The target was a PadR family transcriptional regulator from Archaea.

Target sequence: MFNEGKEKPLRRLKRKTTVENLWIYILKLLSEKPMYAYQLNRDIRDRFGFEIGSVSAYIVLYKLKNSGYVDIEWRNEGRPRKYYRITGSGRRLLKEGRAYMKKLIKMLE

Starting minibinder sequence: DDEEEEEEEEEEEEEELADAMEKLFDSVVAMIKSGFSSEAIQQFLDNKERTATFASPSLARKAREKFRELRAAAVILMNQ

Structure prediction before any mutation:
């Protein structure tokens, strides 16, 4: 019998596989085209059905950049705008992450 | 139509706010790397919020929430 004093198991699973692993959704979107942070935030909601804070996205993007999974391209669109691009290492990480998720699902079948 | 133009203007303002907030995040990261104290970073953010002006009360509320998030993020990044 689960202890209900904290968080229901399914809600915890959803949180752990979305907002707490935001990097895979960001890499997926960036695998399609370069994007700026506001666009990523909007597209996360529209395509994957969950909300994130703007600053949560900045933290994850900062960590992804520092690890070499994304890089930055400045574009002039009336003002300087920071676009993020997935790198070769980022594409490999995305592929590995997707494979791991498929493995988990298969193990539960 | 006038409703469509208002929605486009609101989205543009939200994008501008988001771009400005990202610049502030980058500034906080730079201050951390330069050895600024947590207090100096929090005061920097306080000054930026105090001097900011917004076209609407709705945009001001969104900005207050983002500043709150930035203050929390600064604490997180300092503790890493």
């Amino acid at each position: 019998m689960f202890n209900e004093g904290k968080e229901k198991p399914l809600r915890r699973l959803k949180r752990k596989t979305t907002v707490e692993n935001l990097w895979i959704y960001i890499l997926k979107l960036l695998s399609e085209k370069p994007m700026y942070a506001y666009q990523l935030n909007r597209d996360i909601r529209d395509r994957f059905g969950f909300e994130i804070g703007s600053v949560s996205a900045y933290i994850v993007l900062y960590k992804l950049k520092n690890s070499g999974y994304v890089d930055i391209e400045w574009r002039n669109e009336g003002r300087p705008r920071k676009y993020y691009r997935i790198t070769g290492s980022g594409r490999r990480l995305l592929k590995e992450g997707r494979a791991y998720m498929k493995k988990l699902i298969k193990m539960l079948e | 139509d006038d409703e469509e133009e208002e929605e486009e203007e609101e989205e543009e303002e939200e994008e501008e706010l988001a771009d400005a907030m990202e610049k502030l995040f980058d500034s906080v990261v730079a201050m951390i790397k330069s050895g600024f104290s947590s207090e100096a970073i929090q005061q920097f953010l306080d000054n930026k919020e105090r001097t900011a002006t917004f076209a609407s009360p709705s945009l001001a509320r969104k900005a207050r929430e983002k500043f709150r998030e930035l203050r929390a993020a600064a604490v997180i990044l300092m503790n890493q």

All structures and binding outcomes described here were predicted computationally, and none was measured.

The first mutant combined Glu14Pro, Glu15Asn and Leu70Arg. In the starting binder, Glu14 hydrogen-bonded to target Tyr38, Glu15 engaged target Tyr36, Tyr38 and Arg81, and Leu70 rested against target Val55. The predicted change in binding was a large decrease. No reliable binding arrangement emerged. A proline within helix 1 and a charge placed against valine were both plausible liabilities, but their effects could not be separated.

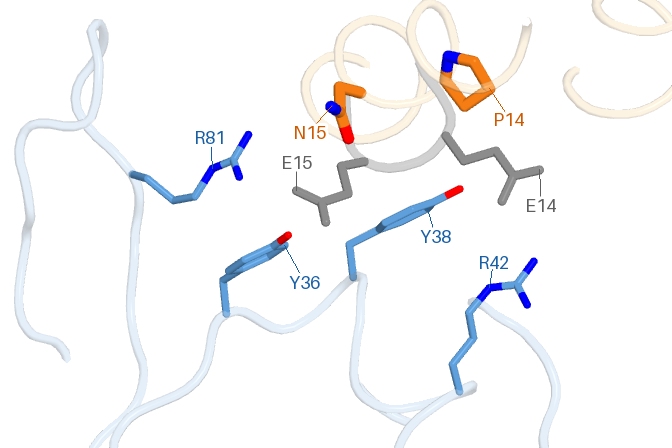
Glu15Asn and Glu14Pro are shown with old side chains in gray, new ones in orange, and target Tyr36, Tyr38, Arg42 and Arg81 in blue. Only one of the repeated predictions is pictured each time, with dashes for its possible hydrogen bonds; the description keeps to bonds found in a majority of the models.

Glu15Ala, Phe25Asp and Glu69Arg were also made in the starting design. Glu15 had formed a salt bridge with target Arg81, Phe25 had lain against target Tyr58, Ile59 and Tyr62, and Glu69 had hydrogen-bonded to the backbone of target Val55. The prediction flagged a possible large loss of affinity. The binder could not be placed with confidence, perhaps partly because a small, charged aspartate is a poor match for a hydrophobic patch.

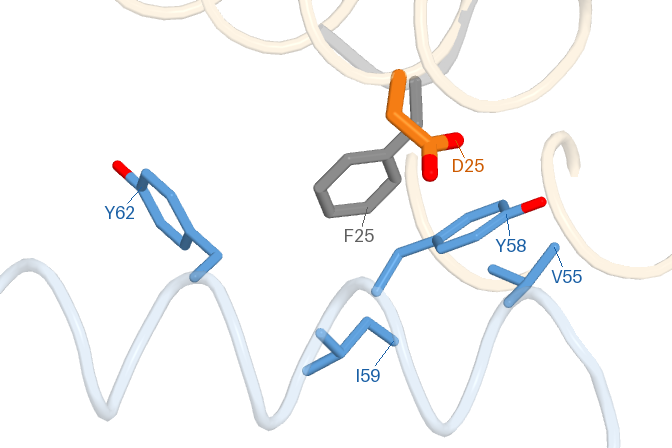
Phe25Asp is overlaid on the earlier design's pose, beside target Val55, Tyr58, Ile59 and Tyr62.

The next mutant carried Glu11His, Glu16Asp and Phe25Tyr. Glu11 had paired with target Arg42, Glu16 had grazed target Arg79, and Phe25 had covered the hydrophobic patch. Following these mutations, the binder was predicted to bind much more weakly. His11 lay against target Tyr38 without the salt bridge, while Tyr25 no longer reached target Tyr62. Helix 3 lost contacts with target Val55 and Ile59, suggesting a shift that new bonds from Asp16 to target Arg79 and from binder Lys33 to target Tyr62 did not offset.

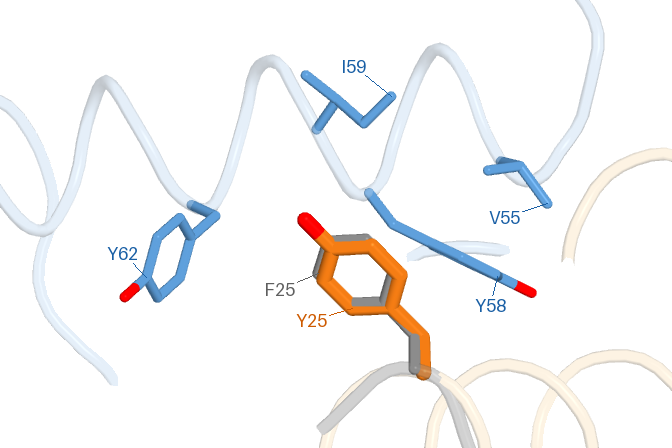
Phe25Tyr is shown with target Val55, Tyr58, Ile59 and Tyr62.

Ala18Asp and Lys66Asp were tested together. Ala18 had touched target Tyr38 and hydrogen-bonded through its backbone to target Tyr58, while Lys66 had bonded to target Ser54. Our calculations indicated that the pair favored complex formation, and this mutant became the running best. Asp18 kept the alanine's contacts and added hydrogen bonds to the target's Tyr38 backbone, Ser54 and Tyr58. Asp66 made little contact, but binder Lys62 now bonded to target Ser54. A short carboxylate among several hydrogen-bond donors offered a likely explanation, although neither mutation was tested alone.

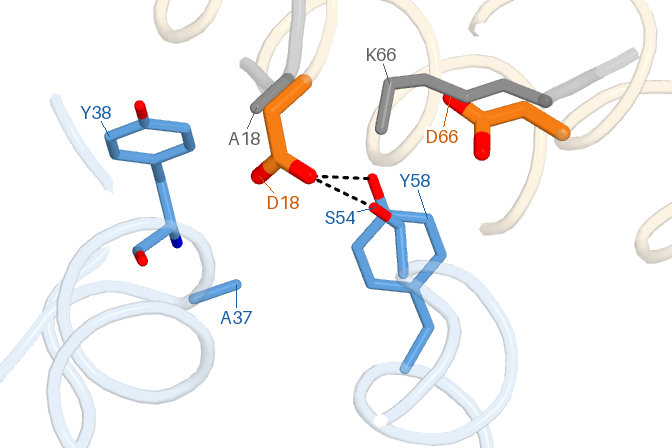
Ala18Asp and Lys66Asp are shown with target Ala37, Tyr38, Ser54 and Tyr58.

Glu14Lys and Glu69Ala were introduced into this new background. Glu14 had hydrogen-bonded to target Tyr38, and Glu69 had contacted target Gly53 and Val55, bonding to the latter's backbone. Our estimate from the models was that binding remained about the same, and the mutations were not retained. Lys14 and Ala69 still leaned on target Tyr38 and Val55, respectively. The hydrogen bonds they gave up therefore appeared dispensable.

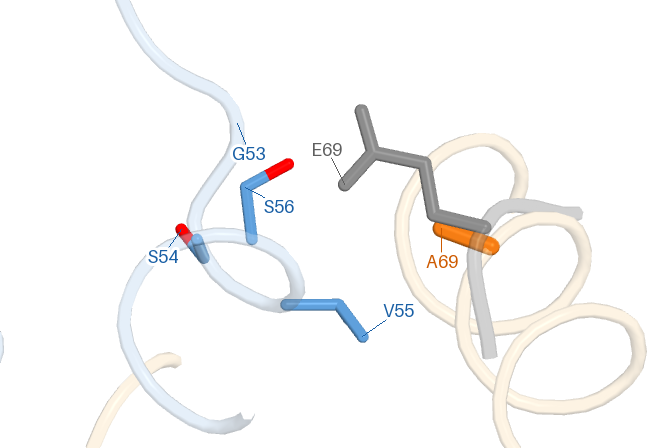
Glu69Ala is shown with target Gly53, Ser54, Val55 and Ser56.

Glu11Asp and Glu15Asn shortened two side chains on helix 1. Both glutamates had lain against target Tyr38, with Glu11 reaching target Arg42 and Glu15 reaching target Tyr36 and Arg81. The computed effect on binding was a large decrease. Asp11 only brushed target Arg42, and Asn15 hydrogen-bonded to that arginine in place of target Tyr36 and Arg81. Binder Glu14 and Asp18 also lost their bonds to target Tyr38. Both reach and negative charge seemed to matter here.

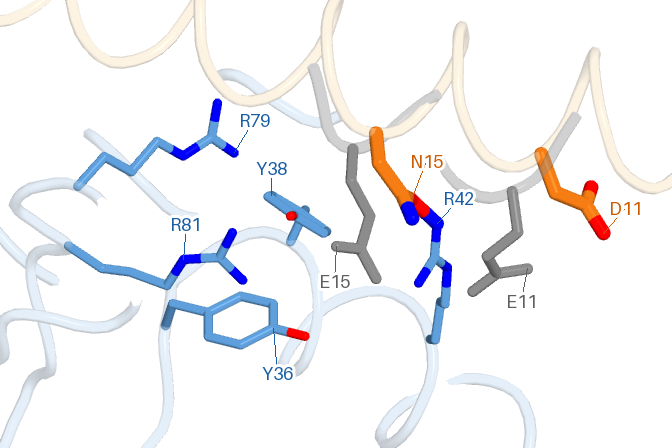
Glu15Asn and Glu11Asp are shown with target Tyr36, Tyr38, Arg42, Arg79 and Arg81.

Another mutant combined Met21Phe, Phe25Val and Gln80Asp. Met21 had rested on target Tyr58, Phe25 had spanned target Tyr58, Ile59 and Tyr62, and Gln80 had scarcely reached target Lys63. A large loss of affinity was flagged in the prediction. Phe21 and Asp80 made only marginal contact, and Val25 retained target Tyr58 alone. Binder Asp18 lost hydrogen bonds, although Glu69 gained bonds to target Ser56. Valine was probably too small for the patch, and a ring one helical turn away did not substitute.

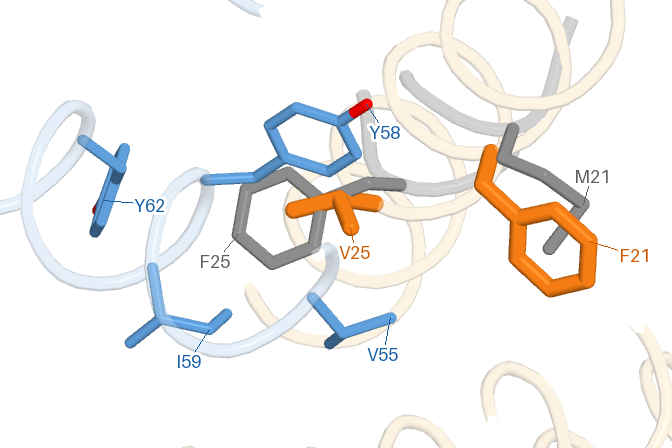
Phe25Val and Met21Phe are shown with target Val55, Tyr58, Ile59 and Tyr62.

Glu11Leu, Asp26Asn and Glu69Leu replaced acids that had bonded to the target's Arg42, Lys82 and Val55 backbone, respectively. With these mutations, the binder was expected to bind far more weakly than the running best. Leu11 and Asn26 hardly engaged the target, whereas Leu69 stayed against target Val55. Because the backbone bond from position 69 had already appeared dispensable, the missing salt bridges were the likelier cause.

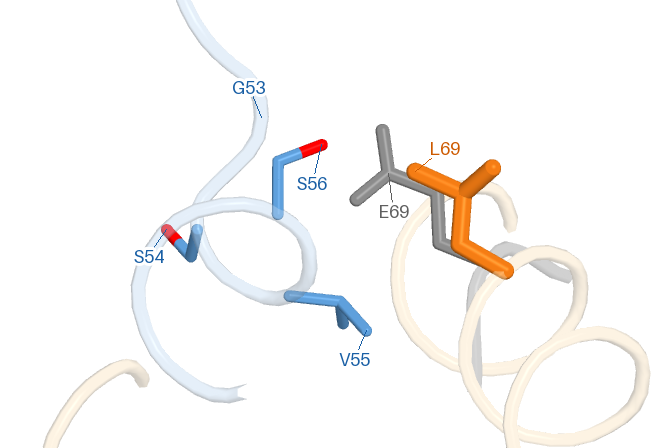
Glu69Leu is shown with target Gly53, Ser54, Val55 and Ser56.

Glu11Asp and Asp18Glu altered length while preserving charge. Glu11 had paired with target Arg42, and Asp18 had bonded to target Tyr38, Ser54 and Tyr58. Our calculations indicated that the pair disfavored complex formation. Asp11 formed no salt bridge, and Glu18 kept its bonds to target Ser54 and Tyr58 but lost the one to the target Tyr38 backbone. The results suggested that aspartate and glutamate were not interchangeable at one or both sites.

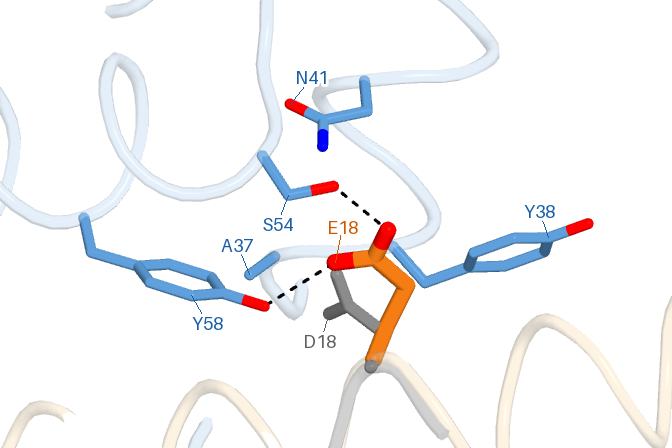
Asp18Glu is shown with target Ala37, Tyr38, Asn41, Ser54 and Tyr58.

Glu15His and Glu69His came next. Glu15 had bonded to target Tyr36 and Arg81, and Glu69 to the backbone of target Val55. Our expectation from the models was that the mutations weakened binding. His15 lay against target Tyr36 and Tyr38, and His69 against target Val55, but neither kept the polar bonds. Binder Asp18 and Leu70 also lost contacts. A largely neutral ring at position 15 probably could not replace a carboxylate beside arginine, though bulk at position 69 may have contributed.

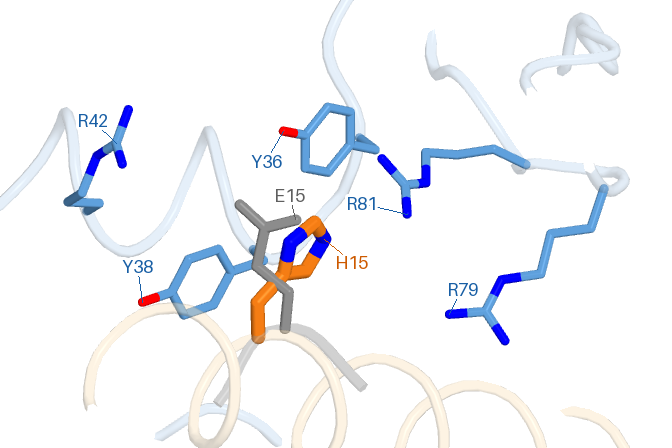
Glu15His is shown with target Tyr36, Tyr38, Arg42, Arg79 and Arg81.

Met21Ile, Glu22Gln and Asp66Glu were then combined. Met21 and Glu22 had flanked target Tyr58, Glu22 had hydrogen-bonded to target Tyr84, and Asp66 had only skimmed target Ser54 and Val55. The predicted change in binding was a decrease. Ile21 and Gln22 preserved their predecessors' contacts, Glu66 took over the bond to target Ser54 from binder Lys62, and Asp18 lost its packing against target Tyr58. These modest differences did not clearly explain the outcome.

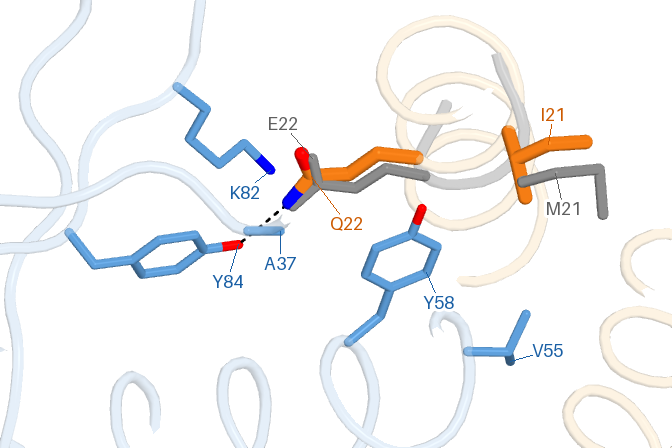
Glu22Gln and Met21Ile are shown with target Ala37, Val55, Tyr58, Lys82 and Tyr84.

Met21Ile was also tested with Glu22Thr and Glu69Tyr. Met21 had contacted target Tyr58, Glu22 target Tyr58 and Tyr84, and Glu69 target Gly53 and Val55. Modelling flagged a possible severe loss of affinity. No dependable complex was obtained, so the cause remained uncertain. Adjacent β-branched residues may have destabilized helix 1, or the tyrosine may have crowded the target surface.

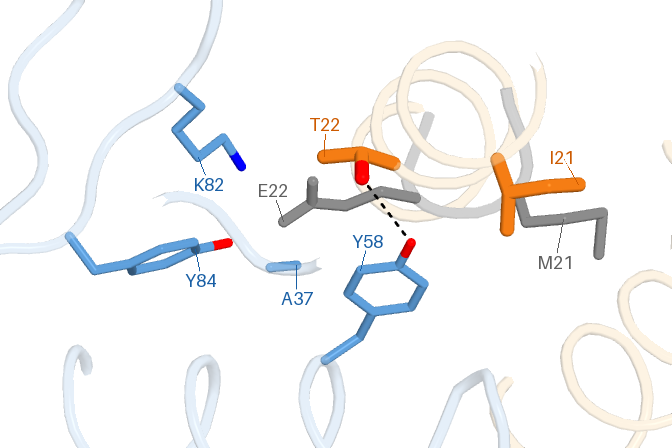
Glu22Thr and Met21Ile are shown with target Ala37, Tyr58, Lys82 and Tyr84.

Glu14Asp and Asp66Glu changed one residue that had hydrogen-bonded to target Tyr38 and another that had lain just within reach of target Ser54 and Val55. Following these mutations, predicted binding was weaker. Asp14 touched target Tyr38 without bonding to it, and binder Glu69 lost its bond to target Val55. Glu66 again replaced binder Lys62 at target Ser54. That exchange occurred in both mutants containing Glu66 and may have been unfavorable, although it was never isolated.

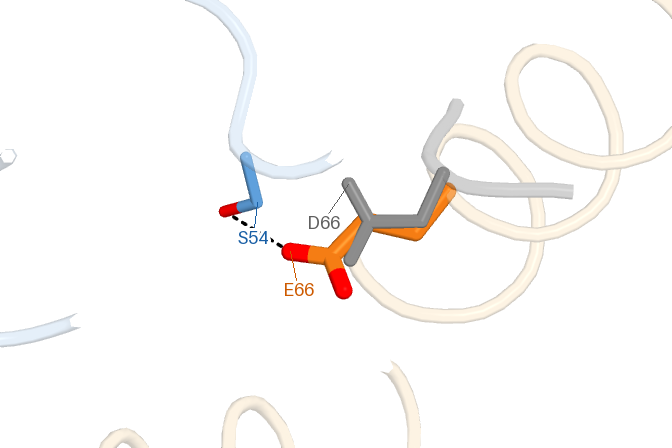
Asp66Glu is shown with target Ser54.

Glu14Lys and Glu69Ala were revisited together with Ile76Tyr. The glutamates had bonded to target Tyr38 and Val55, whereas Ile76, on helix 3, had made no consistent contact. Our calculations indicated that this combination favored complex formation, and all three mutations entered the running best. Lys14 and Ala69 behaved as before, while Tyr76 lay against target Lys63 and hydrogen-bonded to it. Since the other two mutations had been neutral in the same background, the gain was attributable to Ile76Tyr. Tyrosine probably suited lysine by offering a ring for its aliphatic stem and a hydroxyl for hydrogen bonding.

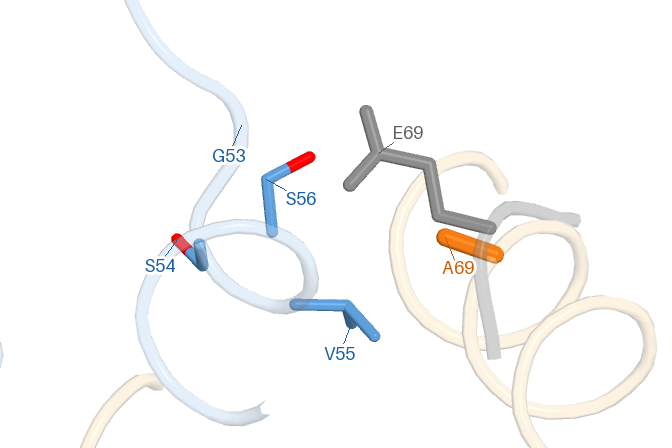
Glu69Ala is shown beside target Gly53, Ser54, Val55 and Ser56.

Glu16Pro and Phe25Pro were made in the updated binder. Glu16 had lacked a stable partner, while Phe25 had covered target Tyr58, Ile59 and Tyr62. Our estimate from the models was that binding weakened greatly. No convincing placement on the target was found. The prolines probably disrupted helix 1, in addition to removing the aromatic side chain.

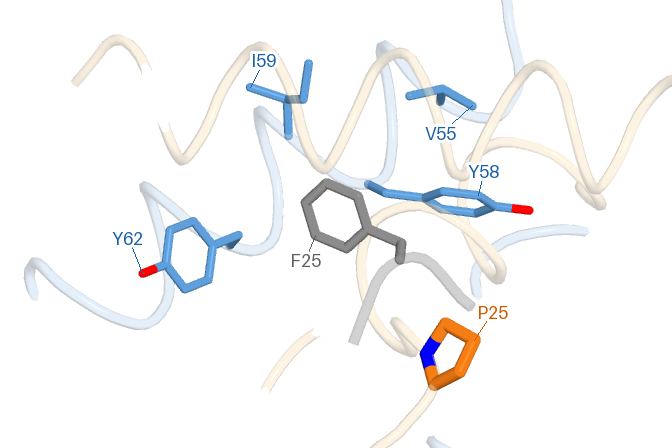
Phe25Pro is overlaid on the earlier design's pose, beside target Val55, Tyr58, Ile59 and Tyr62.

Glu12Leu and Glu16Asp altered two helix 1 residues that had no persistent target contact. Computed binding showed essentially no change, and the running best was kept. Leu12 remained unengaged, while Asp16 formed a salt bridge with target Arg79. That arginine was already paired with binder Asp19, which may explain why another acid added little.

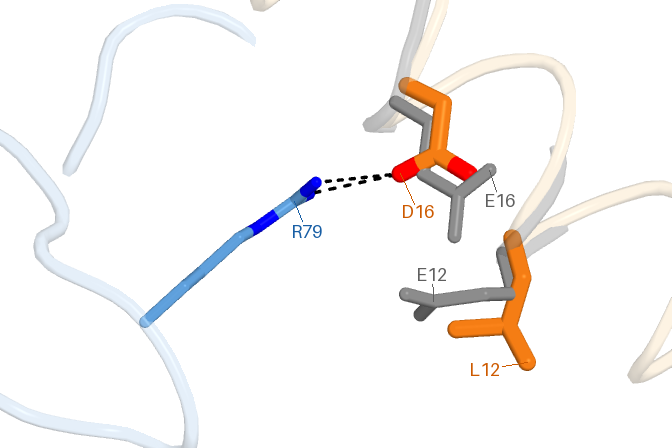
Glu16Asp and Glu12Leu are shown with target Arg79.

The best design overall carried Glu14Lys, Ala18Asp, Lys66Asp, Glu69Ala and Ile76Tyr. It was predicted to bind far better than the starting design, and its interface was modelled with confidence.

Final sequence: DDEEEEEEEEEEEKEELDDAMEKLFDSVVAMIKSGFSSEAIQQFLDNKERTATFASPSLARKAREDFRALRAAAVYLMNQ

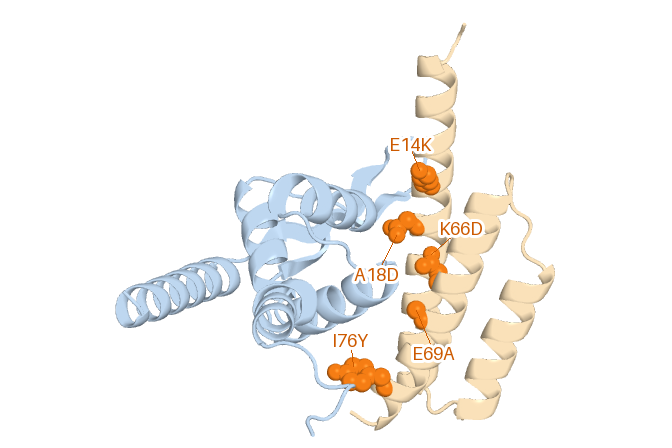
The final complex is shown with the target in pale blue, the binder in pale orange, and side chains that differ from the start as orange spheres.

Taken together, the predictions favored an acidic face on binder helix 1, with Glu11 meeting target Arg42, Glu15 target Tyr36 and Arg81, Asp19 target Arg79 and Arg81, Glu22 target Tyr84, and Asp26 target Lys82. At position 18 they favored a short aspartate bonded to target Tyr38, Ser54 and Tyr58, accompanied by Asp66 and by binder Lys62 reaching target Ser54. The preferred hydrophobic surface centered on Phe25, supported by Met21, Val29, Leu70, Ala73 and Leu77, and covered target Val55, Tyr58, Ile59 and Tyr62. Tyrosine at position 76 extended the interface to target Lys63, whereas positions 14 and 69 tolerated lysine and alanine without hydrogen bonds. Although the evidence came from combined mutations, the predictions argued against prolines in helix 1, replacing Phe25, shortening or neutralizing Glu11 and Glu15, neutralizing Asp26, and lengthening Asp18 or Asp66.